Biochemist: Which surface of the target, a Holliday junction resolvase, does this nanobody cover?

Structural biologist: It lies across a strand and the neighbouring end of a helix, reaching the N-terminal segment and a loop towards the C-terminus. The structures are computed, as is every verdict on whether binding rises, falls or holds; nothing is measured.

Biochemist: The target sequence is: MTNFTEITLAMDLSLSSPGFAVLAVCIDNGERKPIILEKSHVKTNPKHSHGARIADIADEIARLMTIYLPQHLVREKGFSRFPAVTQTLFKIVGISDYMAYIHADATVAEISPTSVKKTVAGSGKASKQDVQDAVIRILQIEQADYFANDDESDAAACGIAYLLGKGLIAS

The starting nanobody, numbered sequentially rather than by an antibody scheme, is: QVQLVESGGGLVQSGDSLRLSCTASGRIFNFVRNGWYRQAPGKRRELVADIFRTGSISYADSVKGRFTISRDNTKDTVYLQMNSLKPEDTAVYYCNAILVRERVIYWGKGTQVTVSS

This is the structural model for those sequences.
């Protein structure tokens, strides 16, 4: 029997296709190792209002928070050169802050995409595939297609970067 | 507390099939992930297949198309159907269950699978 702690909800937020990963830390032979408890994503319907799409995303955040009672919440910092895209993203960022508050009286940490790449894959210029390969290697998974899509793997990478940056797992 | 017991291992020939069972004694409500792992002599324990509470299933590349994980909640049992067995599948097979409320991973004691050529 192995105990785990540091349950972390990691989020790759967007209006269309947010991804989620729930990670934890176990101690195996004196080493702090990450494990994955869940991977999920939401596809919202573009024909629905932003409010309806946000509600679908909020429902998934609530589900994950209720099941896992995470000790840490983290999202990848988003940006766009197009102001309308950024305004839309901030609606989802805002709902994630709200859900963290009402469910756990908590704040959501942010990590930039460049910091995720540097921390997880060793270079801020790492490709998306380099990051995915590093995530699978860090989780000790021999399954190249483990994640359903990039949104799930990007969320997992964000969570691993958080755990590494906090010194909760070994680099 | 939960105890996991594997069964169904044995000595078989290349090309044969085996079905492993992993039965939990006690309630395993609120599990989030079951896994089958294997460890050959001198090697690290490796994930073979997992099944999440969400119904998501994954397989190691080395067993895809040959192995099938499944779960029967009425019997608190997780299965690993192993078809077209190869000598390189020889290992001790372990099951686990991750229970989030207890923040614990339960492990079985393992069952030996030996595949002769």
């Amino acid at each position: 029997m192995t105990n785990f702690t540091e349950i972390t909800l990691a989020m790759d937020l967007s209006l269309s296709s947010p991804g989620f990963a729930v990670l934890a830390v176990c101690i195996d032979n004196g080493e702090r190792k990450p494990i994955i408890l869940e991977k999920s994503h939401v596809k919202t319907n573009p024909k629905h209002s932003h409010g309806a799409r946000i509600a679908d995303i909020a429902d998934e955040i609530a589900r994950l928070m209720t099941i896992y009672l995470p000790q840490h919440l983290v999202r990848e910092k988003g940006f766009s050169r197009f102001p309308a895209v950024t305004q839309t993203l901030f609606k989802i960022v805002g709902i994630s802050d709200y859900m963290a508050y009402i469910h756990a009286d908590a704040t959501v940490a942010e990590i930039s995409p460049t910091s995720v790449k540097k921390t997880v894959a060793g270079s801020g210029k790492a490709s998306k595939q380099d990051v995915q390969d590093a995530v699978i290697r860090i989780l000790q998974i021999e399954q190249a297609d483990y994640f359903a899509n990039d949104d799930e793997s990007d969320a997992a990478a964000c969570g691993i970067a958080y755990l590494l940056g906090k010194g909760l797992i070994a680099s | 507390q939960v105890q996991l017991v594997e069964s169904g291992g044995g000595l078989v020939q290349s090309g044969d099939s085996l079905r492993l069972s992993c039965t939990a004694s006690g309630r395993i409500f609120n599990f989030v992930r079951n896994g089958w792992y294997r460890q050959a002599p001198g090697k690290r324990r490796e994930l073979v297949a997992d099944i999440f509470r969400t119904g998501s299933i994954s397989y190691a590349d080395s067993v895809k198309g040959r192995f099938t994980i499944s779960r029967d909640n009425t019997k608190d049992t997780v299965y690993l159907q192993m078809n077209s067995l190869k000598p390189e599948d020889t290992a001790v097979y372990y099951c686990n269950a991750i229970l989030v409320r207890e923040r614990v991973i339960y492990w079985g004691k393992g069952t030996q699978v030996t595949v002769s050529s």

Call the best design so far the template. In its CDR3, I105 makes a backbone hydrogen bond with target T2 and rests against T2, F4 and I35. Does predicted binding drop with I105L?

Structural biologist: Yes, it drops sharply in the model, and no reliable bound arrangement emerges. Leucine is similarly hydrophobic but branches farther from the backbone, so this spot probably depends on isoleucine's shape.

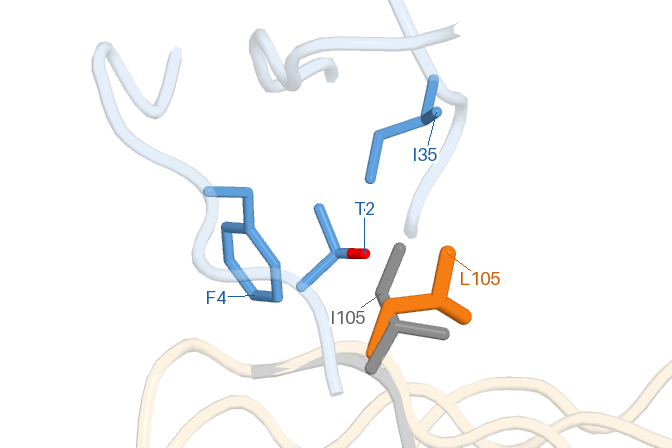
I105L beside target T2, F4 and I35, with the old side chain gray, the new one orange and target residues blue. In every panel, a dashed line is a polar contact in that particular model; only those that persist from model to model count as bonds in the text.

Biochemist: Binder T54 touches target E38, L99 grazes F4, and V104 meets M1. Is T54V+L99M+V104G an improvement over the template?

Structural biologist: No, it's predicted to be a large step backward, with no dependable pose. Losing a hydroxyl beside E38 or loosening CDR3 with glycine could hurt, but no single substitution can be blamed.

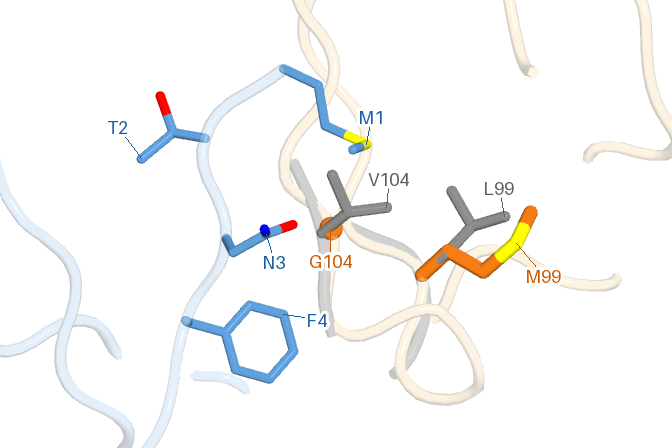
V104G and L99M with target M1, T2, N3 and F4.

Biochemist: R33 in CDR1 hydrogen-bonds to the backbone of target I36. With R33Q, would the complex be more or less stable?

Structural biologist: Less stable, in the model. Glutamine only brushes target I36, L37 and Y146, while binder F52 loses contact with Y146 and T54 with E38. Arginine's reach to the strand may help seat CDR2 as well.

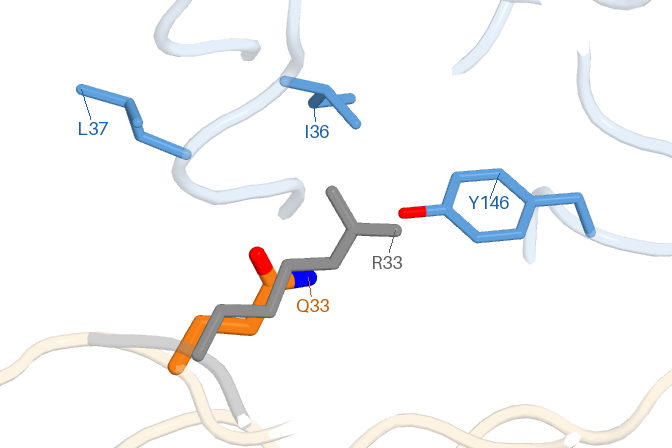
R33Q with target I36, L37 and Y146.

Biochemist: D50 in CDR2 hydrogen-bonds to target Y146. Is D50N expected to increase affinity?

Structural biologist: No; a large decrease is expected, and the mutant cannot be placed with confidence. Asparagine keeps the size but removes the charge, suggesting that aspartate's carboxylate is the better partner for this tyrosine.

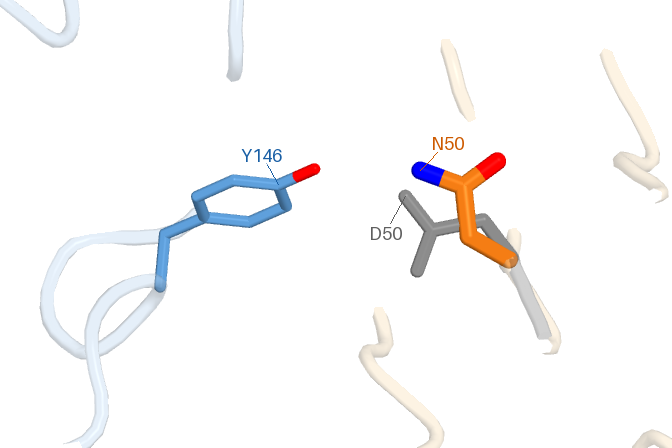
D50N laid onto the template's pose, with target Y146.

Biochemist: F52, also in CDR2, lies against target L37, E38, K39 and Y146. How would F52M change engagement?

Structural biologist: It greatly weakens predicted engagement, leaving no convincing pose. A flat, rigid ring probably spans the strand and the tyrosine in a way that flexible methionine cannot.

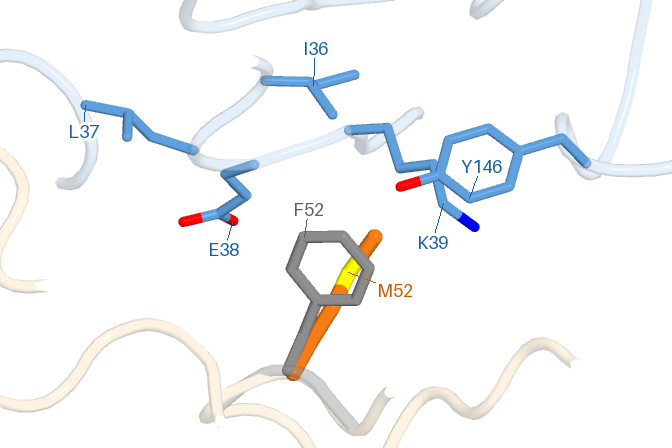
F52M laid onto the template's pose, with target I36, L37, E38, K39 and Y146.

Biochemist: Y106 in CDR3 leans on target M1. Does binding drop in the Y106M mutant?

Structural biologist: No, it's predicted to hold steady. Methionine finds no lasting partner, while binder V104 picks up target N3. The ring appears dispensable, but without a gain the template stays as it is.

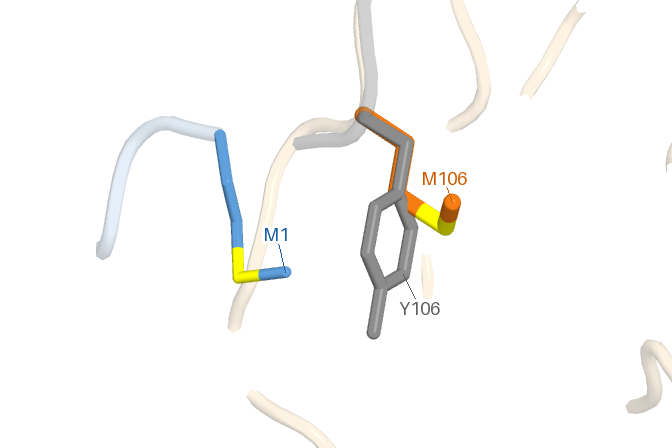
Y106M with target M1.

Biochemist: Back to binder D50 and its hydrogen bond with target Y146. Is D50E an improvement over the template?

Structural biologist: No, it's a big step backward in the prediction, and the binding mode becomes uncertain. Glutamate keeps the charge but adds a methylene, which probably misplaces the carboxylate. Taken with D50N, this suggests that both length and charge matter.

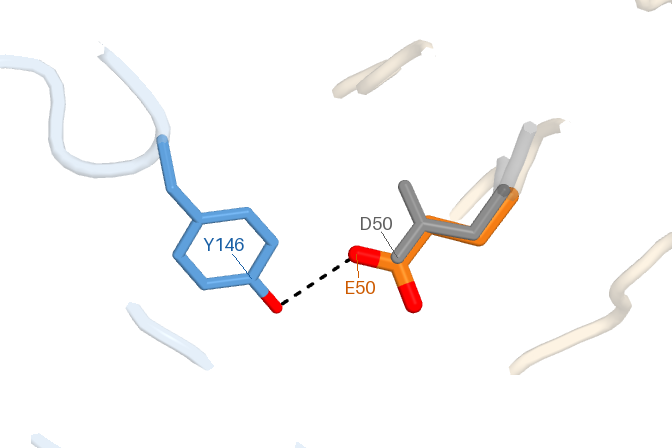
D50E with target Y146.

Biochemist: V104 in CDR3 touches target M1. If V104T goes in, is the complex more or less stable?

Structural biologist: More stable, as computed, and this mutant becomes the template. Threonine keeps the M1 contact and adds a hydrogen bond to target N3. The likely advantage is a hydroxyl on a side chain of nearly valine's shape.

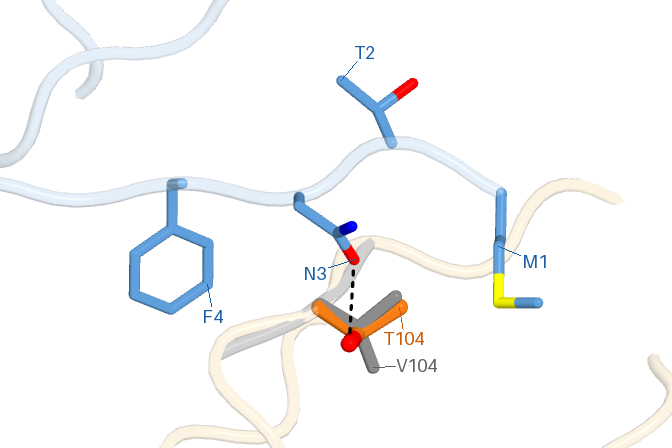
V104T with target M1, T2, N3 and F4.

Biochemist: F29 in CDR1 has no persistent target contact, S58 in CDR2 rests on target Y146, and T104 engages target M1 and N3. Is F29S+S58N+T104V expected to increase affinity?

Structural biologist: Yes, an increase is expected, and all three substitutions enter the template. N58 stays against Y146 and adds a hydrogen bond to target K39, and binder S56 now bonds to that lysine too. S29 remains without a partner, while the restored V104 keeps M1 but gives up the bond to N3. The polar pairing around K39 may outweigh that loss, though the substitutions arrive together and none can take the credit alone.

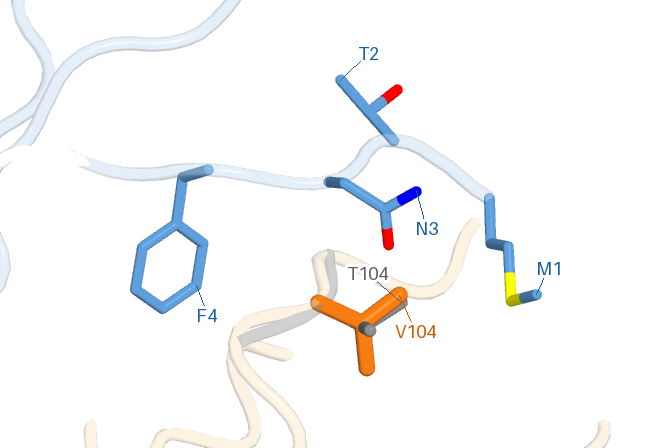
T104V with target M1, T2, N3 and F4.

Biochemist: L99 in CDR3 only skims target F4. How would L99S change engagement?

Structural biologist: It leaves modelled engagement about the same, so the template keeps leucine. Serine makes the same glancing contact, which suggests that leucine's bulk contributes little against F4.

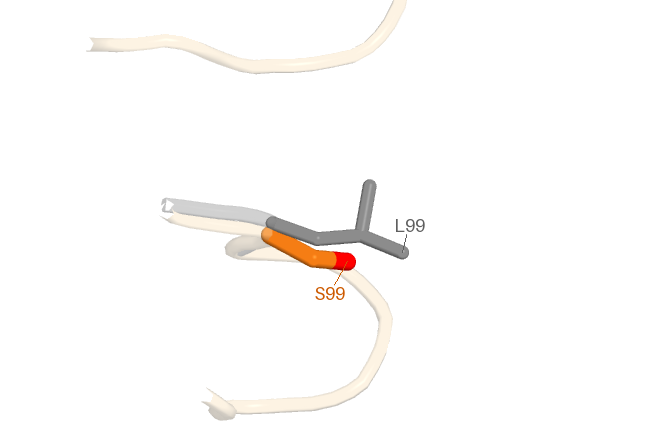
L99S, with no target residue near enough to be drawn.

Biochemist: Now judge L99K, at that same leucine on the fringe of target F4. Does binding drop?

Structural biologist: Yes, predicted binding drops steeply. Lysine still just grazes F4, so the contacts don't explain it. A positive charge may be poorly accommodated in this part of CDR3.

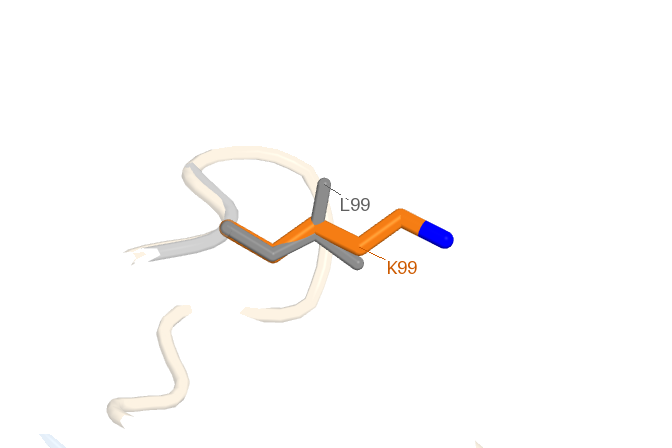
L99K, with no target residue close enough to appear.

Biochemist: R53 in CDR2 hardly reaches I67 on the target's helix. Is R53M an improvement over the template?

Structural biologist: Yes, a predicted improvement, and it is carried forward as the new template. Methionine settles against I67. An uncharged, greasy side chain probably suits that isoleucine better than arginine, whose charged tip prefers water or a polar partner.

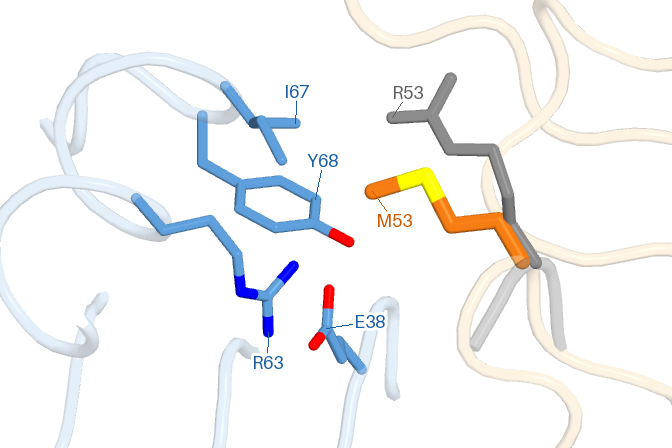
R53M with target E38, R63, I67 and Y68.

Biochemist: In this template, D50 both hydrogen-bonds to target Y146 and presses against it. Would D50N make the complex more or less stable here?

Structural biologist: Far less stable, by prediction, and once more there is no trustworthy pose. The substitutions gained elsewhere in CDR2 apparently cannot make up for losing the aspartate.

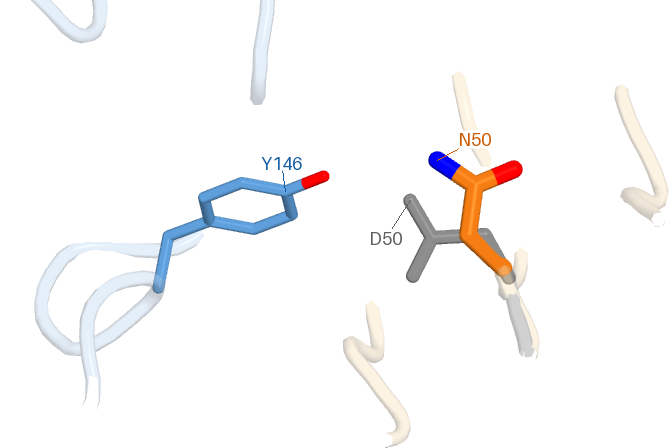
D50N superimposed on the template's pose, with target Y146.

Biochemist: Binder L99 still makes only slight contact with target F4. With M53 in place, is L99S expected to increase affinity?

Structural biologist: No; essentially no change is expected, and the template stands. Serine again just brushes F4, so a small polar residue seems acceptable in either background.

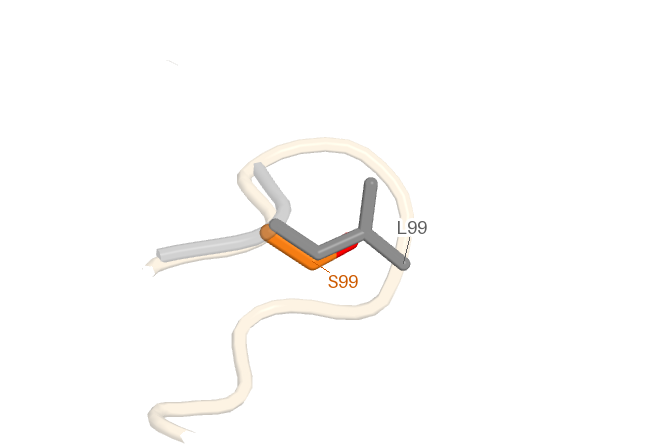
L99S, without any target residue in drawing range.

Biochemist: N34 in CDR1 has no consistent contact with the target. How would N34L change engagement?

Structural biologist: It weakens computed engagement a great deal. Leucine has no regular partner on the target either, so the contacts offer no explanation. Asparagine might support the nanobody's own loop structure next to R33, but that is conjecture.

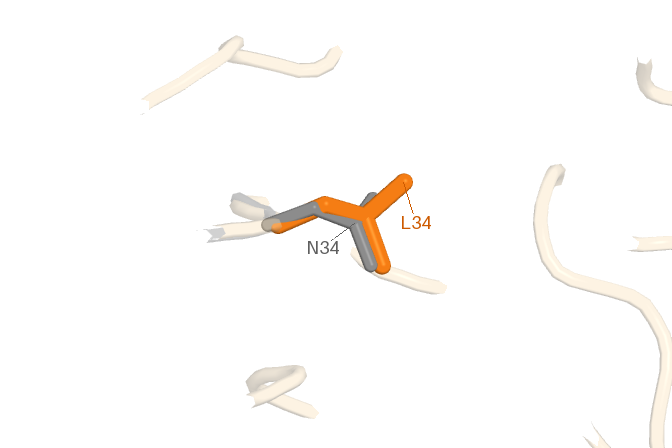
N34L, with no target residue near enough to show.

Biochemist: Take L99G, again replacing the leucine that lightly touches target F4. Does binding drop?

Structural biologist: Yes, it's predicted to fall heavily, and no clear docking arrangement survives. Since serine is tolerated, lost bulk is an unlikely cause. Glycine's backbone freedom may instead unsettle CDR3 between I98 and V100, both of which contact the target.

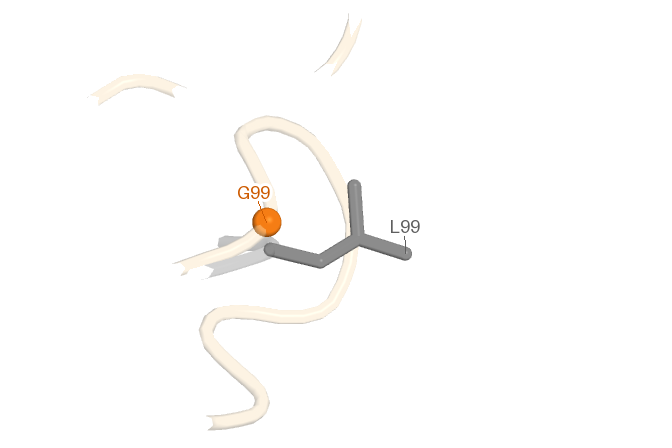
L99G laid onto the template's pose, with no target residue close enough to be drawn.

Biochemist: Binder F52 still spans target L37, E38, K39 and Y146. Is F52L an improvement over the template?

Structural biologist: No, it's modelled as a major step backward. Of those four partners, leucine keeps only E38. The binder also loses the hydrogen bonds from D50 to Y146 and from N58 to K39, along with T54's contact with E38. New contacts from binder K64, R103 and I105 to target Q143, Q71 and T2, respectively, don't compensate. As with methionine, hydrophobicity alone seems insufficient; the ring probably holds the surrounding CDR2 contacts in register.

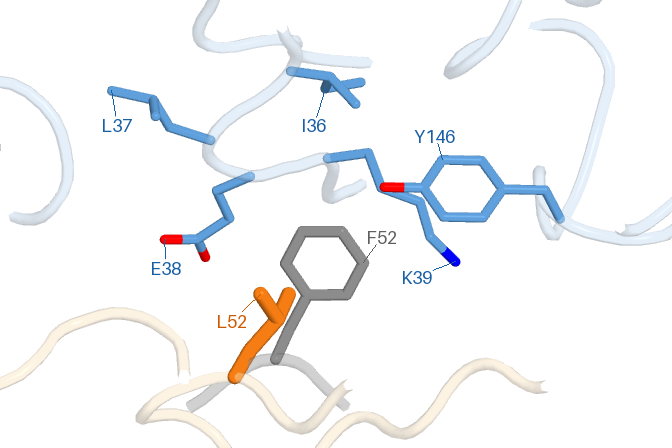
F52L with target I36, L37, E38, K39 and Y146.

Biochemist: Which design comes out best overall?

Structural biologist: The template carrying F29S+R53M+S58N relative to the start. It is predicted to bind far better than the starting nanobody, and its interface is modelled with confidence.

Its sequence is: QVQLVESGGGLVQSGDSLRLSCTASGRISNFVRNGWYRQAPGKRRELVADIFMTGSINYADSVKGRFTISRDNTKDTVYLQMNSLKPEDTAVYYCNAILVRERVIYWGKGTQVTVSS

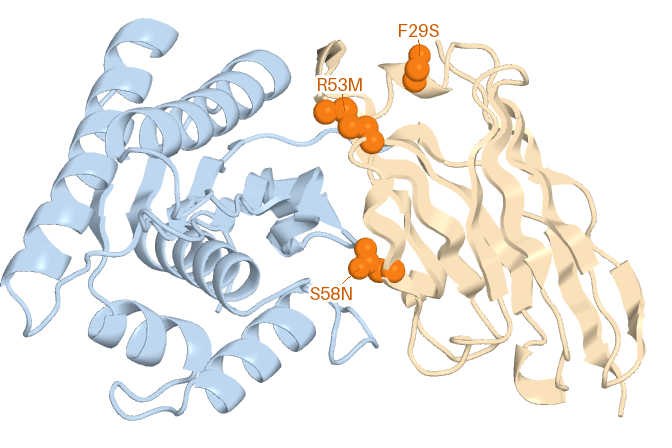
The whole final complex, with the target pale blue, the binder pale orange and the side chains changed by F29S+R53M+S58N as orange spheres.

Biochemist: So what does this target want from a binder?

Structural biologist: The predictions favor a closely fitted CDR2 over the target's strand and Y146. That means a phenylalanine ring at binder position 52, a short carboxylate at 50, hydrogen-bonding side chains at 56 and 58 for target K39, and a hydrophobic methionine at 53 for target I67. In CDR1, they favor arginine at 33 to reach the backbone of target I36.

CDR3 holds the target's N-terminal segment through backbone hydrogen bonds from R103 and I105, with isoleucine preferred at 105 against target F4 and I35. Binder I98 covers target F4 and L37, binder V32 and V100 meet target Y68, and framework D61 and K64 engage the target loop from E142 to D145, although no mutant probes those positions.

There is some latitude for serine at binder position 99, threonine at 104 and methionine at 106. The predictions argue against changing the charge or length of D50, swapping F52 for methionine or leucine, replacing R33 with glutamine, or putting leucine at 105. They also disfavor glycine or lysine at 99 and leucine at 34, so a position with little target contact is not necessarily free to change.